# Fitting a helical minibinder to a cyclophilin-like surface

A tyrosine, accompanied by two tryptophans, gave this site its aromatic character. The target was a cyclophilin TM1367-like domain-containing protein, and its partner was a 91-residue minibinder. All structures and binding outcomes described here came from computation, and none was measured.

Target sequence: MGTLVLIFESVGEVEVELSGKNPKTVEAIIRATPFESRVNLWGDEIYFRTPVKVPQEVGEEVVELGAVAYWPPGDALCVFFGPTPVSRPGEIRPASPVNVIGRVKGDLERLRKVKQGERVRVEYRP

Starting binder: EEKKEKRDLLEKIKQLRWVIEVYRIRIKALEKMMKKNGGDEELKEILKELKAELKKYEEEFKRAVLKFSENGDEDEEDEEELEELLKEEEN

Folding the sequences together gives this model.
């Protein structure tokens, strides 16, 4: 399985190790690459619009640190590097269930430098 | 130069429209959660903050649309895109 790469203007390339949890979602995202979007922040979550429209697959209400997931209500790709405003202590909680597609490889702390409104490009590298 | 500024403003309007929709979805999700669980006080405060943020984005959206309409040169393609965005906001 290849690598999904998120390319942020501020921090450069962030590699995502893809998982097998939501294979239909992963395939749909891969088929849509490359695409560009604009970053939004919500607590310690980066999220941005995608051209992908797929329903909830496995769906998780709580995710692990570093999770990368698709959020069906907004057709969004999300990167979780800490708690969101709706998280309980010790957990990372999206606004509603997400299809987890992978996990960020390497240091998560550089994601704190990603800025609201900057461009992001999503690429797949087989 | 002015054409690039107008295109940048249109992109900002598109992004604001999407963020507004995201906040509306979040608010609905929290309101549903509150009905189910009887209104946790912490959830009430989070909901209040989300509604305040939504209002800020709606005001920013209105300002951006107004500024876009004030720029002089007409670009028919850009005006058509704005009209479609405003049509979606009404629905």
């Amino acid at each position: 399985m290849g690598t999904l790469v998120l390319i942020f203007e501020s921090v450069g390339e962030v590699e995502v190790e893809l998982s097998g949890k939501n294979p239909k979602t992963v395939e749909a995202i891969i088929r849509a690459t490359p695409f560009e979007s604009r970053v939004n922040l919500w607590g310690d979550e980066i999220y941005f619009r995608t051209p992908v429209k797929v329903p909830q697959e496995v769906g998780e209400e709580v995710v692990e640190l570093g999770a990368v997931a698709y959020w069906p209500p907004g057709d969004a790709l999300c990167v979780f590097f800490g708690p969101t405003p709706v998280s309980r202590p010790g957990e990372i909680r999206p606004a509603s269930p997400v299809n987890v597609i992978g996990r960020v490889k390497g240091d998560l702390e550089r994601l704190r430098k990603v800025k609201q409104g900057e461009r992001v490009r999503v690429e797949y590298r087989p | 130069e002015e054409k690039k500024e107008k295109r940048d403003l249109l992109e900002k309007i598109k992004q604001l429209r999407w963020v507004i929709e995201v906040y509306r979805i979040r608010i609905k999700a929290l309101e549903k959660m509150m009905k189910k669980n009887g209104g946790d006080e912490e959830l009430k405060e989070i909901l209040k903050e989300l509604k305040a943020e939504l209002k800020k984005y709606e005001e920013e959206f209105k300002r951006a649309v107004l500024k876009f309409s004030e720029n002089g040169d007409e670009d028919e393609e850009d005006e058509e895109e704005l009209e479609e965005l405003l049509k979606e906001e009404e629905n």

The binder's first helix laid Trp18, Val22 and Arg26 against that tyrosine, target Tyr47, while its second helix reached target Val86 and Trp42. Each variant was made from and compared with the template, meaning the best design so far. All edits were to the binder.

## The first helix against Tyr47

The first variant combined Gln15Leu, Trp18Phe, Arg26Lys and Ile46Glu, and was strongly disfavored by the calculation. No reliable pose emerged. In the template, Gln15 had hydrogen-bonded to target Asn40 and the Arg38 backbone, while Trp18 lay against target Tyr47, Phe48, Arg49 and Ala76 and bonded to the Gly74 backbone. Leucine and phenylalanine side chains cannot make those bonds, which may have contributed.

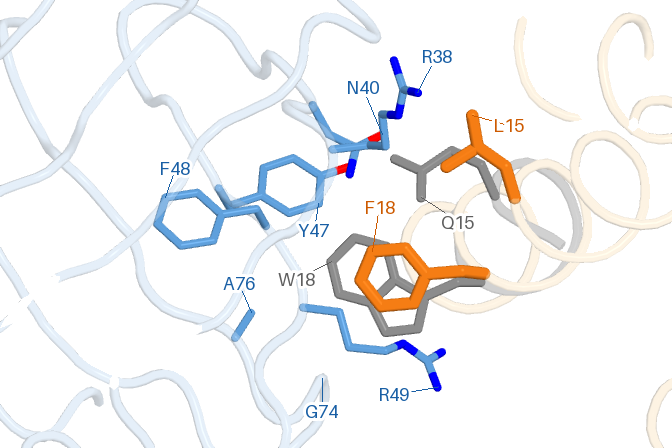
Trp18Phe and Gln15Leu, with old side chains gray, new ones orange, and target residues including Arg38, Asn40, Tyr47 and Gly74 blue. Only one of the repeated predictions is pictured each time, with dashes for its possible hydrogen bonds; only those that persist from model to model count as bonds in the text.

Trp18Thr, Arg26Lys, Leu30Val and Lys67Leu together were also heavily disfavored, and the binder's placement became uncertain. Leu30 had only grazed target Val86, and Lys67 had no lasting partner. The likelier costs were losing the large ring at 18 and altering Arg26, which had rested on target Trp42 and Tyr47.

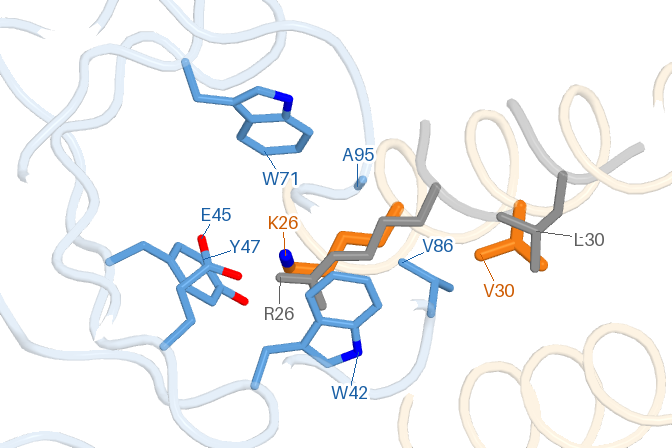
Arg26Lys and Leu30Val near target Trp42, Tyr47 and Val86.

With Trp18Tyr, Val19Leu, Val22Trp and Ile25Phe, the design was again strongly disfavored. Val22 had fitted against target Tyr47 and Trp71, and Ile25 against Trp71 and Pro73. Aromatic replacements might have crowded that surface, but there was no dependable pose to confirm it.

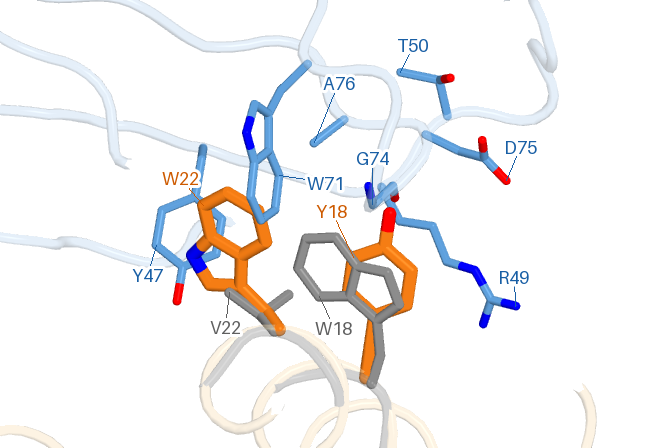
Trp18Tyr and Val22Trp, laid onto the earlier design's pose, with target Tyr47, Trp71 and Gly74.

## Around Arg38 and Gln116

Glu11Asp and Lys12Asp, early in the first helix, were favored by the calculation. Neither original residue had held a steady contact. Now Asp12 formed a salt bridge with target Arg38, and Asp11 brushed Arg38 and Arg119. Binder Gln15 traded its bond to the Arg38 backbone for packing against that residue. Replacing a positive charge with a negative one beside an arginine plausibly helped, and both edits entered the template.

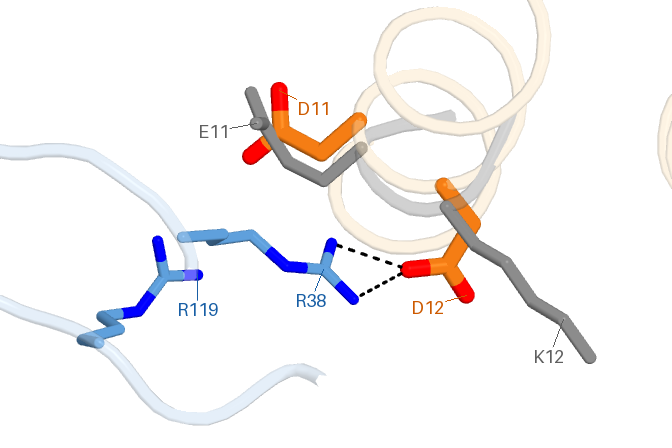
Glu11Asp and Lys12Asp with target Arg38 and Arg119.

Tyr57Phe, in the second helix, was neither favored nor disfavored. Removing the hydroxyl ended a faint contact with target Gln116 that apparently mattered little. The template kept its tyrosine.

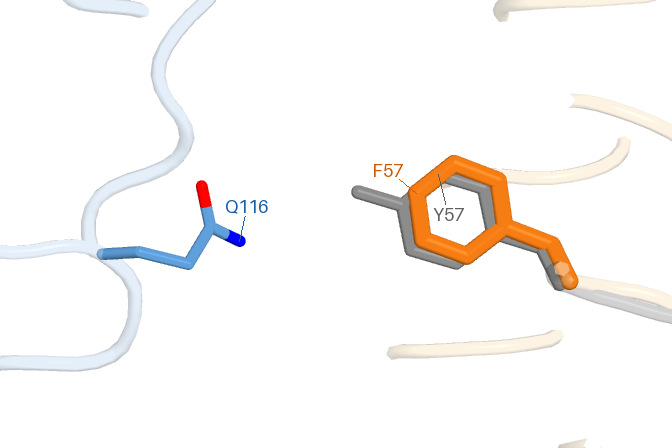
Tyr57Phe beside target Gln116.

## Along Trp71, Pro73 and Ser96

The combination of Asp11Leu, Gln15Ser, Ile25Gln and Tyr57Arg was disfavored. The short serine lost glutamine's contacts with target Arg38 and Asn40, and positions 11 and 57 lost their light touches. Gln25 still lay against target Trp71 and Pro73, though a polar amide probably suited those rings less than isoleucine had.

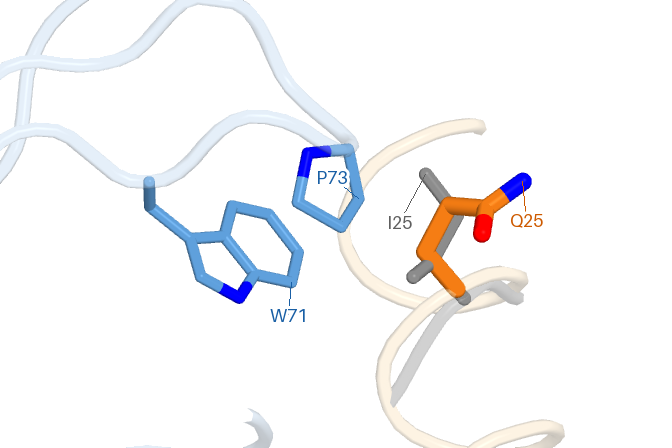
Ile25Gln with target Trp71 and Pro73.

Ala29Phe came alone, and the calculation favored it. Alanine, farther along the first helix, had scarcely reached target Ala95, whereas the phenyl ring settled against Ser96. The larger side chain likely covered surface that had been left open. Phe29 joined the template.

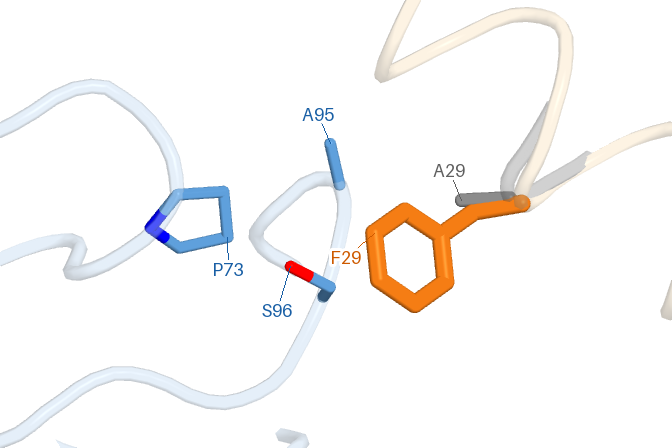
Ala29Phe with target Pro73, Ala95 and Ser96.

A variant carrying Val22Ala, Tyr23Phe, Phe29Gln and Glu42Asp was strongly disfavored. Ala22 hardly reached target Tyr47 and Trp71, and Gln29 replaced ring packing with a hydrogen bond to Ser96. Position 23 remained marginal and 42 had no steady partner, so reduced nonpolar packing at 22 and 29 seemed the likeliest cause.

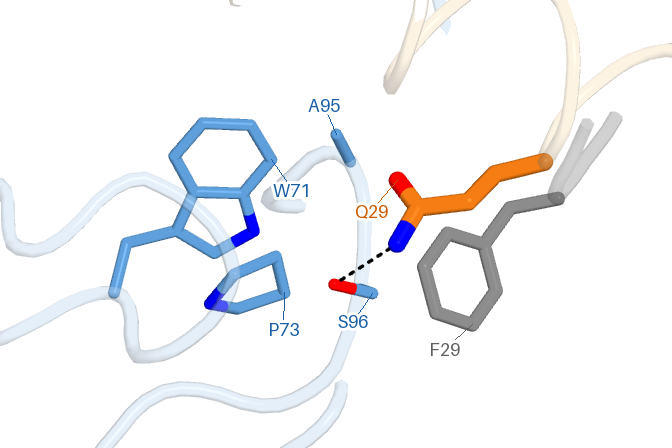
Phe29Gln with target Trp71, Pro73, Ala95 and Ser96.

## Across the aromatic patch

Pairing Trp18Leu with Ile25Val gave a design that the calculation sharply disfavored. It had no trustworthy pose. Both edits stayed hydrophobic but removed bulk, suggesting that greasiness alone could not replace the original shapes or tryptophan's bond to target Gly74.

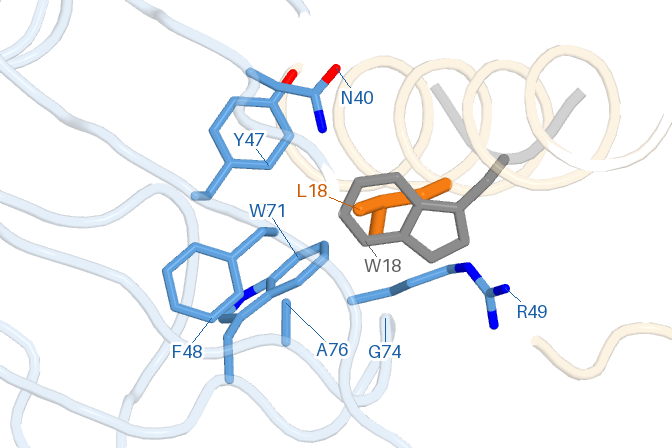
Trp18Leu among target Tyr47, Phe48, Arg49, Gly74 and Ala76.

Gln15Arg, Arg26Met, Asp40Glu and Glu42Gln were disfavored by a wide margin, again without a reliable placement. Positions 40 and 42 had made no steady contacts. Arg15 may have been repelled by target Arg38, and methionine lacked the flat, charged group with which arginine can engage rings such as target Trp42 and Tyr47.

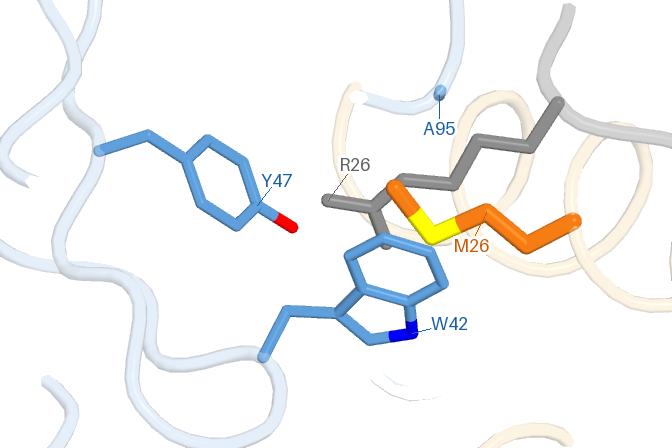
Arg26Met with target Trp42, Tyr47 and Ala95.

Next came Trp18Val, Val19Ala, Val22Met and Arg26Ile, a set that was strongly disfavored. Val18 still met target Tyr47 and Arg49 but lost Phe48, Ala76 and the Gly74 bond. Ile26 lay on target Val86 instead of the aromatics, and binder Phe29, Ile46 and Leu50 lost their packing. Met22 added a contact with target Trp42, and binder Asp8 and Asp11 gained salt bridges to target Arg119, evidently without making up the difference.

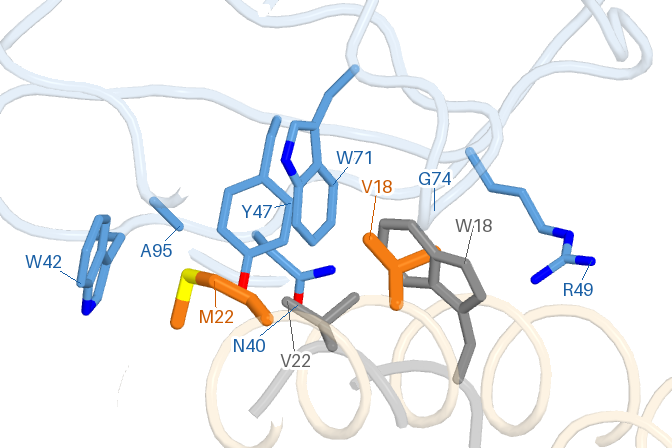
Trp18Val and Val22Met with target Trp42, Tyr47, Arg49 and Trp71.

Val19Ala with Phe29Met was heavily disfavored by the calculation. Position 19 lost only a slight touch on target Tyr47, while methionine kept Ser96 and also reached Trp71 and Pro73. The contacts did not explain this result.

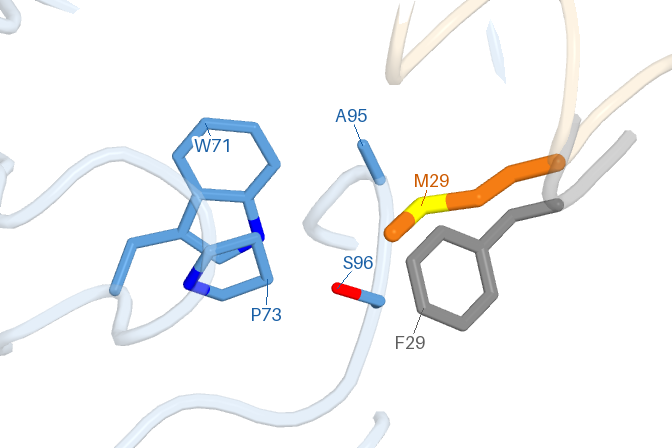
Phe29Met with target Trp71, Pro73 and Ser96.

Arg26Gln plus Phe29Trp was likewise strongly disfavored. Gln26 lay against target Trp42 and Ala95 but gave up Tyr47, while Trp29 extended across Ser96 and Pro97. Either the missing arginine or the bulkier ring could have been responsible.

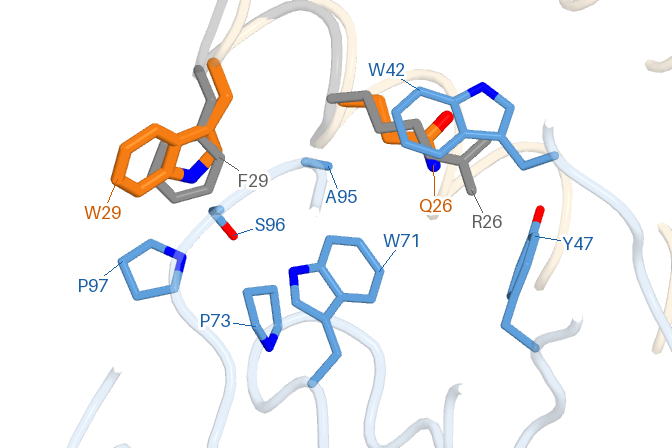
Arg26Gln and Phe29Trp with target Trp42, Tyr47, Ser96 and Pro97.

When Tyr23Gln, Arg26Tyr, Asp40Ala and Glu42Ala were combined, the calculation disfavored the result. Tyr26 kept arginine's partners and added target Trp71 and Ala95. However, position 23 lost its faint aromatic contacts, binder Leu50 left target Trp42, and binder Ile46 shifted from target Val86 to Pro85. The local gain may have come at the second helix's expense.

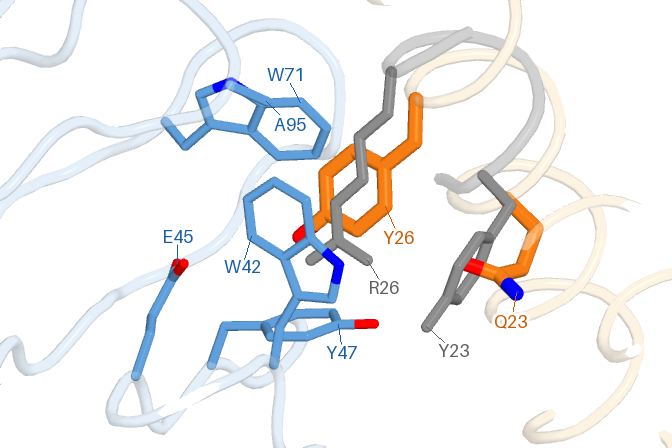
Arg26Tyr and Tyr23Gln with target Trp42, Tyr47, Trp71 and Ala95.

The Trp18Asp and Ile25Leu variant was severely disfavored and could not be placed with confidence. A small, charged aspartate was probably a poor substitute for a broad ring against target Tyr47 and Phe48, although the leucine's effect was not isolated.

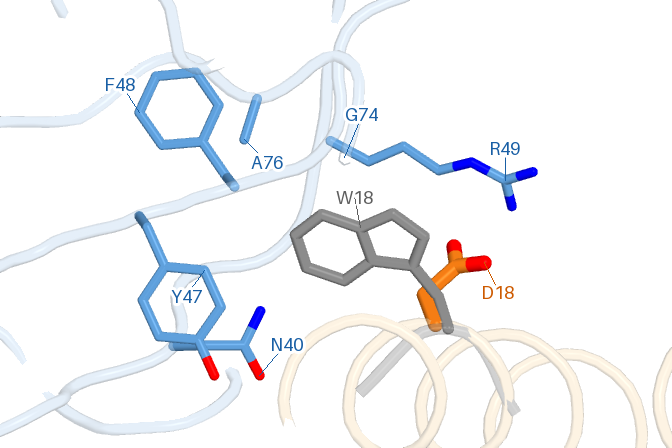
Trp18Asp, laid onto the earlier design's pose, with target Tyr47, Phe48, Arg49 and Gly74.

## The loop from Val86 to Arg93

Lys14Arg, Met33Arg, Asn37Glu and Glu42His were together favored by the calculation. None of the old residues had steadily engaged the target. Glu37 now formed a salt bridge with target Arg88, and Arg33 hydrogen-bonded to the Val86 backbone, while Arg14 and His42 skimmed target Arg49 and Ser87, respectively. Binder Asp11 also gained a salt bridge to target Arg38. These additions seemingly outweighed placing Arg33 near the like charges of target Arg88 and Arg93, and all four edits were kept.

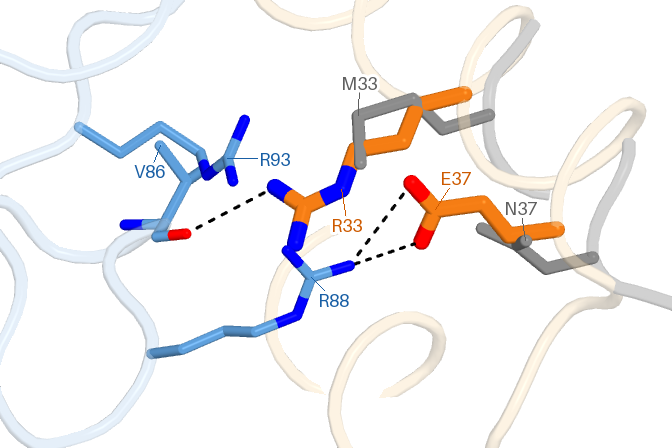
Met33Arg and Asn37Glu with target Val86, Arg88 and Arg93.

## The whole interface

That variant was the best overall, strongly favored over the starting binder and with a confidently predicted interface. It carried Glu11Asp, Lys12Asp, Lys14Arg, Ala29Phe, Met33Arg, Asn37Glu and Glu42His.

Final binder: EEKKEKRDLLDDIRQLRWVIEVYRIRIKFLEKRMKKEGGDEHLKEILKELKAELKKYEEEFKRAVLKFSENGDEDEEDEEELEELLKEEEN

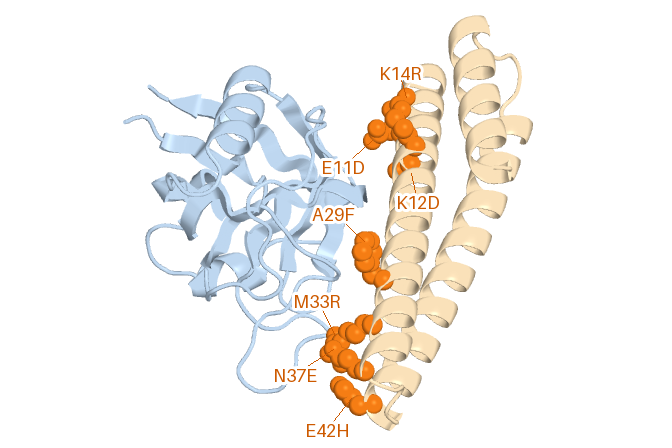
The final complex, with the target pale blue, the binder pale orange, and side chains that differ from the start as orange spheres.

The predictions favored keeping the binder's central contacts: tryptophan at 18 for broad packing and a backbone hydrogen bond, compact valine at 22 and isoleucine at 25 against target Trp71, and arginine at 26 over target Trp42 and Tyr47. Binder Gln15 and the hydrophobic Ile46 and Leu50 supported that center. Every variant altering 15, 18, 22, 25 or 26 was disfavored, though always with accompanying edits.

Predicted gains lay around the rim. Phenylalanine at 29 was the one isolated improvement, while acids at 11, 12 and 37 facing target arginines, and a hydrogen-bond donor at 33, arrived in favored groups. The predictions argued against shrinking Trp18, resizing Val22, replacing Phe29, or accepting extra contacts at the cost of the established packing on the target's aromatic residues.